Side-chain replacements in a nanobody designed against 4-oxalocrotonate tautomerase

The target was 4-oxalocrotonate tautomerase from Marinomonas mediterranea.

Target sequence: MPLVRIYVDQTRSDAETASLSNTLQECLVSDFNVPRDDQFHIIHKLDRTQRTINTSYAMPKGKQRSNDWILIEITGGKPRLKEMKARFYKVAATKISVALNIDPADIMFVLSHNHIEDWSFSHGDIATLPKEA

Starting nanobody, numbered sequentially along the chain: QVQLQESGGGLVQAGGSLRLSCAASGSISDGDVVGWYRQAPGKQREFVAISHLGKTVYAGSVKGRFTISRDNAKNTVYLQMNSLEPEDTAVYYCNVLTPKDDYWGQGTQVTVSA

Backbone model:
Amino acid sequence: MPLVRIYVDQTRSDAETASLSNTLQECLVSDFNVPRDDQFHIIHKLDRTQRTINTSYAMPKGKQRSNDWILIEITGGKPRLKEMKARFYKVAATKISVALNIDPADIMFVLSHNHIEDWSFSHGDIATLPKEA
Amino acid sequence: QVQLQESGGGLVQAGGSLRLSCAASGSISDGDVVGWYRQAPGKQREFVAISHLGKTVYAGSVKGRFTISRDNAKNTVYLQMNSLEPEDTAVYYCNVLTPKDDYWGQGTQVTVSA
């Protein structure tokens, strides 16, 4: 069910964004029980005029976001437990940081959810919950 | 349940070296994420080094001076700390992130004197 929007600096290569997308999907599969084929990721490569970010807000004292800042927006079809979300953020940020060789401080998540009936995957049909979702 | 125990901390002069060890009570595999974090007095815990699937990432302040490694046969994670600076003074924590859980050690104190 998740629709994912991934915002990265314009200097990221296609190979790097593919690695990010696939790493994130592995985390969605393992921690959110998302089916493997349920991968709908949109990559946005932004130049500096397309974003205004604060480098210190909600950061540990003395830590700052860099030009490597990544925003990952996820819209899911159902609510998830706080503990599941906390683990997902930790796992995904850590694995992406290693995969892209970036500080995990630069990885930001926003997770929202709606209901399965708010989705239509094709043909104007209302979505139904997959057996394993 | 995996338990982690850090060792190898202590007092060292600037320019010196220390090697931290983290013994795990259970198996560590290459698919597990291992890492070192540190917390100085009055500051939040910060990332130092992370390793996963043969790749590593380091905090900018320690890059080139610190090396994370692991010996999965011994269920042990290491942090080699060279060219230590007073700013490296902190409690150092070992972390192992498995598919099911997030494990932390109790920490070991590293103090670097001028």

All structures and binding outcomes described here were computed, and none was measured experimentally.

The first design carried V33→Q in CDR1 and was disfavored by the calculation relative to the starting nanobody, which served as the template. V33 had packed against the target's helical residues T94 and K95, whereas the glutamine variant could not be placed reliably. A flexible, polar side chain was probably a poor substitute for this nonpolar contact.

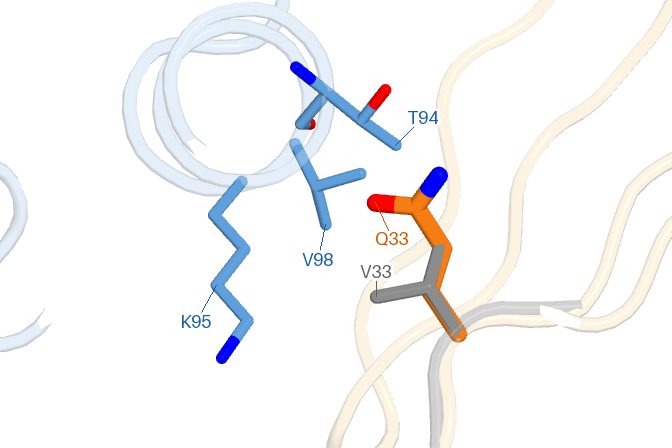
V33→Q laid onto the template's pose near target T94, K95 and V98, with the old side chain gray, the new one orange and target residues blue. Throughout, dashed lines are the polar contacts of just the one model drawn; only those that persist from model to model count as bonds in the text.

The calculation disfavored K100→W in CDR3. The lysine had only grazed target R87, yet tryptophan left the position of the nanobody uncertain. So marginal a contact did not explain the result.

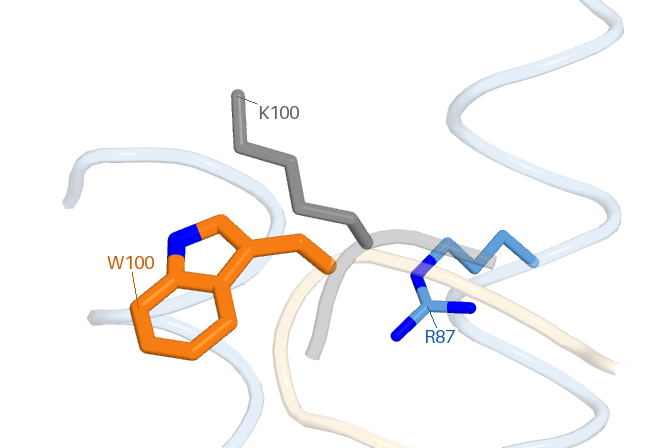
K100→W beside target R87.

L97→G, also in CDR3, was disfavored. Leucine had rested on target K90 and V91, and without it no dependable complex emerged. Glycine presumably removed useful hydrophobic packing and may have loosened the loop.

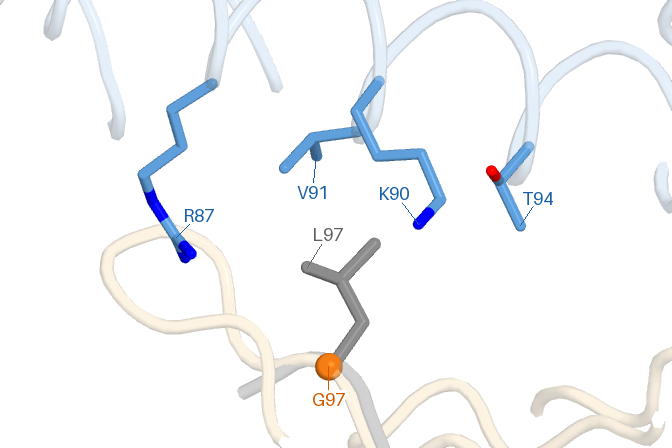
L97→G laid onto the template's pose, with target R87, K90, V91 and T94.

In CDR2, V57→D was disfavored by the calculation. Valine had lain against target V98 and N101, where a helix gives way to a loop, while the aspartate variant had no well-defined placement. A carboxylate is costly to bury against a nonpolar group, and the nearby target D103 may have repelled it.

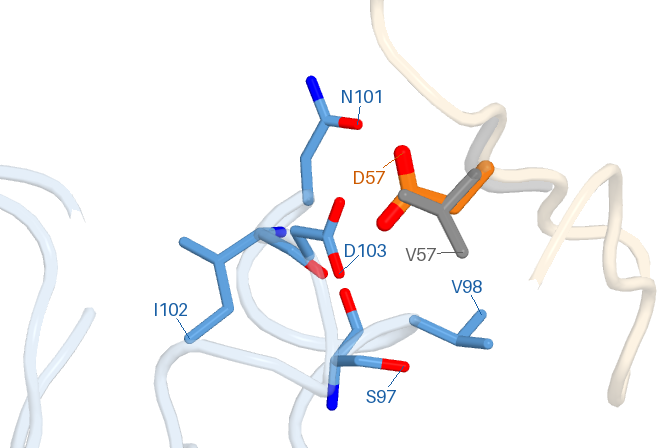
V57→D laid onto the template's pose, with target S97, V98, N101, I102 and D103.

The next design, V57→A, was likewise disfavored. Alanine added no charge, but the modelled complex again became unreliable. This suggested that the contact with target V98 and N101 needed more bulk than a single methyl group supplied.

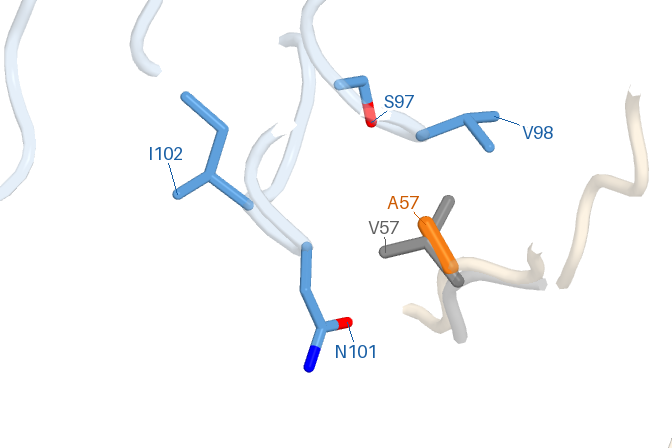
V57→A beside target S97, V98, N101 and I102.

The calculation was essentially indifferent to D30→G in CDR1. Neither residue made persistent contact with the target, consistent with a position outside the interface. The template was retained.

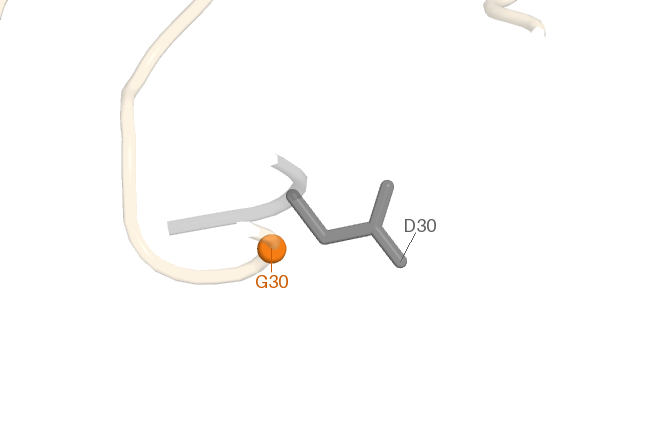
D30→G, with no target residue close enough to be drawn.

T56→S in CDR2 was neither favored nor disfavored. Threonine and serine both merely brushed target V98 and N101, so the missing methyl group apparently mattered little. A contact between framework Q44 and target P60 also disappeared without evident cost. The replacement was not carried forward.

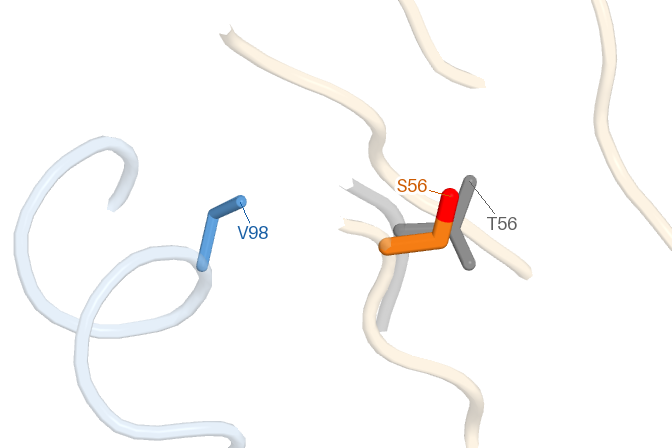
T56→S near target V98.

The design bearing N95→F in CDR3 was disfavored by the calculation. Asparagine had been just within reach of target K90, and phenylalanine gave no trustworthy binding arrangement. A bulky ring unable to accept hydrogen bonds may have been ill suited to the space beside the lysine's charged tip.

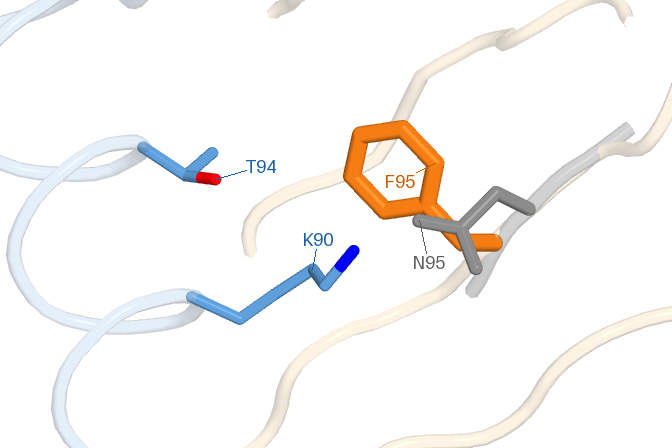
N95→F beside target K90 and T94.

D102→V in CDR3 was also disfavored. The aspartate had formed a salt bridge with target K90, and with valine the nanobody's placement became doubtful. The likely cause was the loss of a negative charge opposite a basic part of the helix.

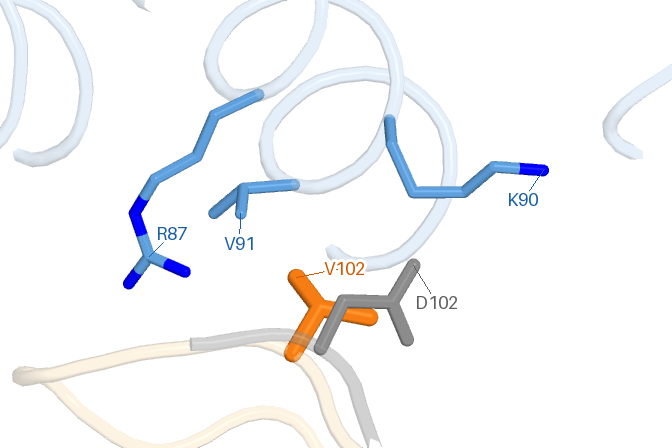
D102→V with target R87, K90 and V91.

Returning to CDR1, the calculation disfavored V33→G. Glycine had no side chain to take over the packing on target T94 and K95, and no convincing complex resulted. Together with the glutamine variant, this pointed to a need for nonpolar surface at position 33.

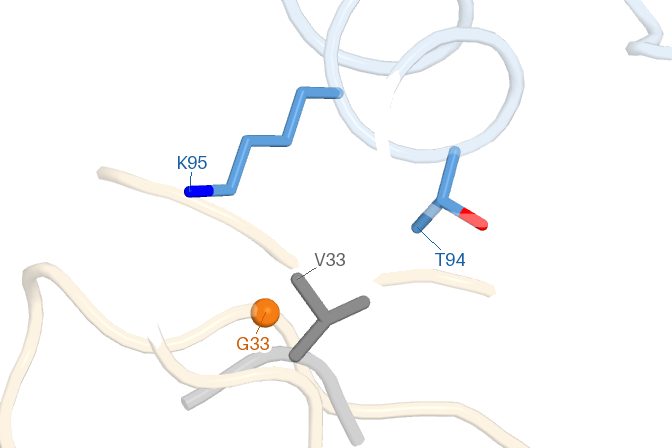
V33→G beside target T94 and K95.

V57→W was disfavored by the calculation. The valine's contact with target V98 and N101 gave way to an uncertain orientation, possibly because the indole ring was too large. Since charged, smaller and larger replacements had all fared worse, the site appeared to suit a compact hydrophobic residue.

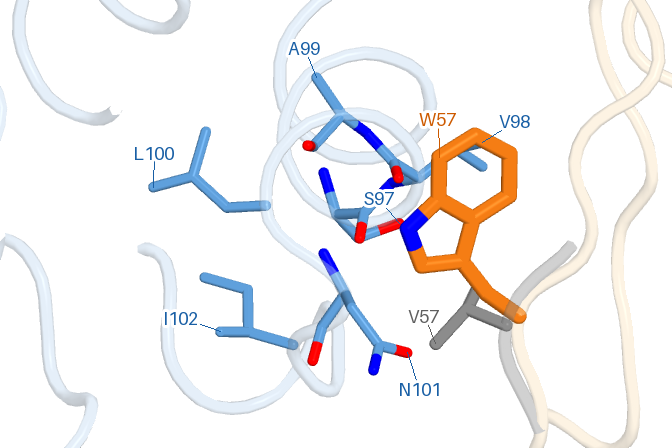
V57→W laid onto the template's pose, with target residues S97 through I102.

With L97→P, the design was disfavored. As with glycine, a complex in which leucine had packed on target K90 and V91 was no longer predicted with assurance. Proline has a shorter reach and constrains the backbone, so both results were compatible with a need for leucine's projecting nonpolar side chain.

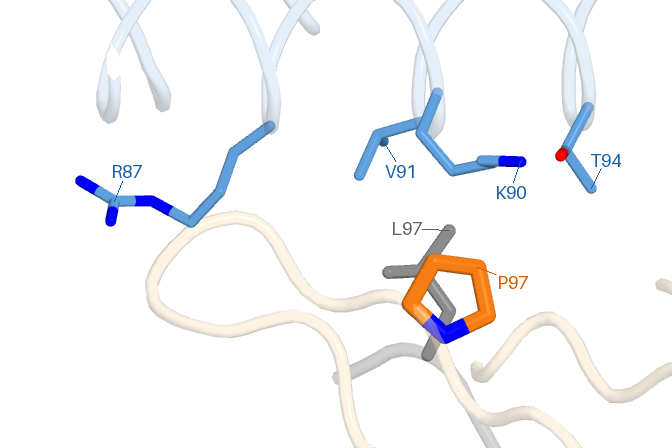
L97→P with target R87, K90, V91 and T94.

The calculation favored N95→E. Where asparagine had scarcely met target K90, glutamate formed a salt bridge with it, and framework Y37 gained a hydrogen bond to the same lysine. The longer, negatively charged side chain probably reached the ammonium group and helped hold it in place, which phenylalanine could not have done. This design became the template.

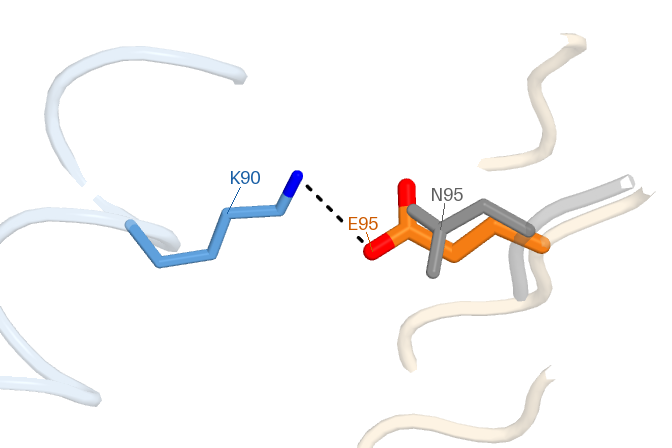
N95→E beside target K90.

I50→L in CDR2 was favored over this new template. Both isomers packed on target T94 and V98, so the contacts alone did not account for the gain. Moving the branch point away from the backbone may have allowed a closer fit to the helix at the same size and hydrophobicity. L50 joined E95 in the template.

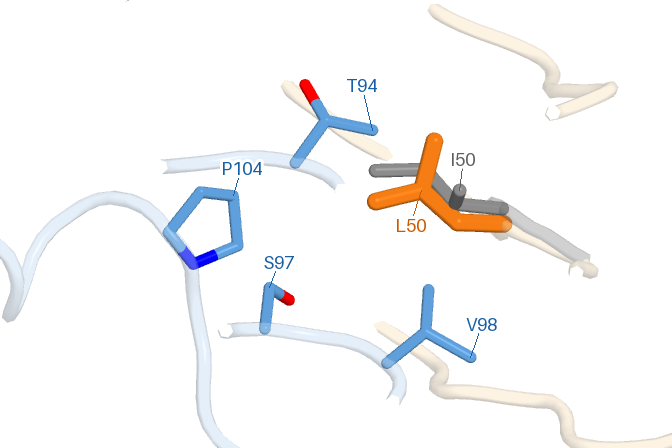
I50→L with target T94, S97, V98 and P104.

L50→Y was strongly disfavored by the calculation. Leucine had fitted against target T94 and V98, but the tyrosine variant could not be positioned with any certainty. A site that accepted either aliphatic isomer probably lacked room for a rigid ring and its hydroxyl group.

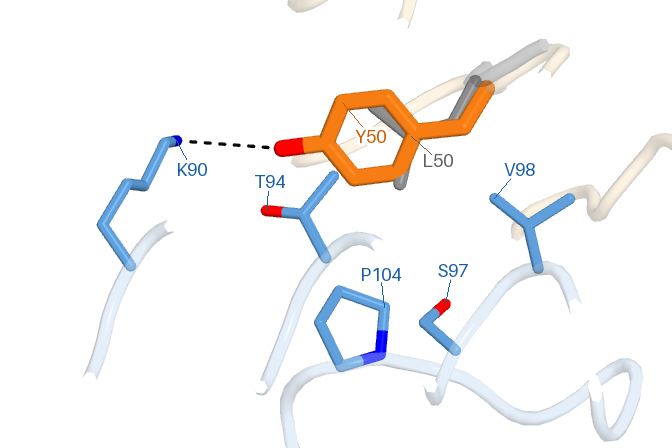
L50→Y with target K90, T94, S97, V98 and P104.

The calculation disfavored D101→Y in CDR3. The backbone of D101 had hydrogen-bonded to target R87 in the starting nanobody, but in the current template the residue made only glancing contact, as did tyrosine. Binder K100 gained a backbone hydrogen bond to R87, which evidently did not compensate. Removing a negative charge near the arginine may have been responsible, although no salt bridge had been present.

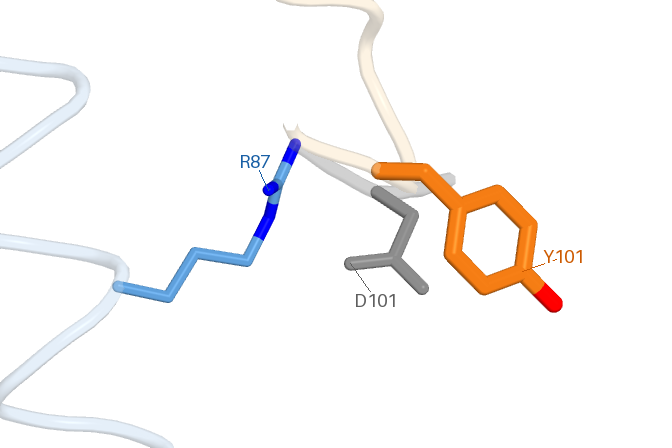
D101→Y near target R87.

V33→Y was favored by the calculation. Tyrosine kept the valine's packing on target T94 and K95 and extended it to V98. In CDR2, K55 also came to rest on target V98, while H52 lost its contact with K95. The ring plausibly offered a broad nonpolar face that neither glutamine nor glycine could provide. Y33 was added to the template.

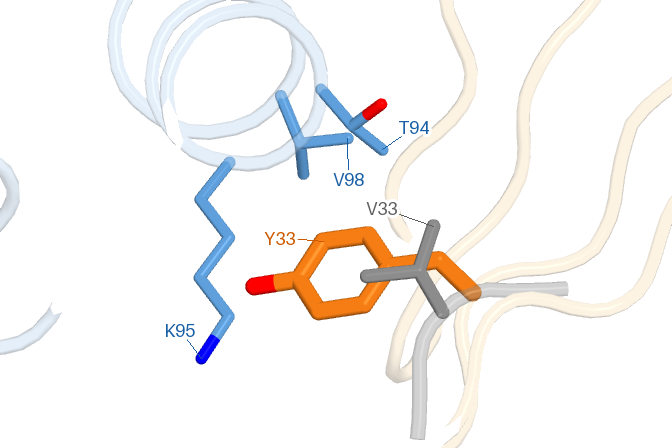
V33→Y with target T94, K95 and V98.

L50→Q was heavily disfavored. Glutamine still touched target V98 and formed a hydrogen bond to S97, but the leucine's packing on T94 was lost. The new bond apparently could not repay the cost of placing an amide in a largely nonpolar site. With the isoleucine and tyrosine results, this indicated that both shape and hydrophobicity mattered here, and the template kept L50.

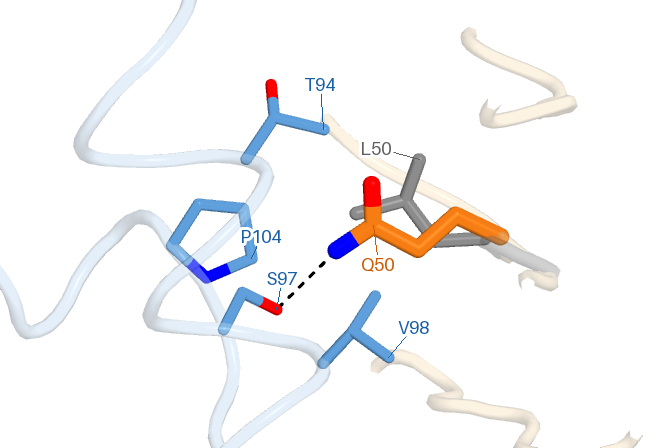
L50→Q with target T94, S97, V98 and P104.

The best design overall was therefore V33→Y + I50→L + N95→E. The calculation strongly favored it over the starting nanobody, and its interface was predicted with confidence.

Final sequence: QVQLQESGGGLVQAGGSLRLSCAASGSISDGDYVGWYRQAPGKQREFVALSHLGKTVYAGSVKGRFTISRDNAKNTVYLQMNSLEPEDTAVYYCEVLTPKDDYWGQGTQVTVSA

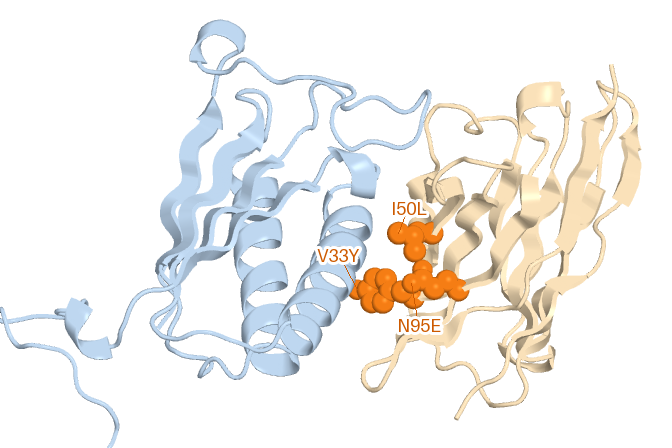
The final complex, with the target pale blue, the nanobody pale orange and the side chains that differ from the start shown as orange spheres.

Taken together, the predictions favored a binder that covered the target's helical face from R87 to V98 with nonpolar side chains of well-matched size. Around target T94, K95 and V98, this meant an aromatic tyrosine at binder position 33 and an aliphatic residue, preferably leucine, at 50, with H52 and K55 also resting on V98. Valine was preferred at binder position 57, where it met target V98, N101 and I102, and leucine at 97, where it finally lay on V91 and T94.

At the basic end of this face, the predictions favored acidic residues and hydrogen-bond partners. Target K90 was held by binder E95 and Y37, and target R87 by the backbone of T98 and P99. The aspartates at binder positions 101 and 102 were preferred to the replacements tested, although neither was among the final design's main contacts. The framework completed the interface, with K43, Q44 and E46 against the target loop at P60 and K61, and F47 against D103 and P104, but these positions were not varied.

The replacements to avoid, according to the calculation, were those that shortened the packing side chains at binder positions 33, 57 or 97, put glutamine at 33 or 50 or aspartate at 57, or removed negative charge near target R87 and K90. Aromatic rings were disfavored at 50, 57, 95, 100 and 101, and improved predicted binding only at 33. The small changes at positions 30 and 56 made no appreciable difference.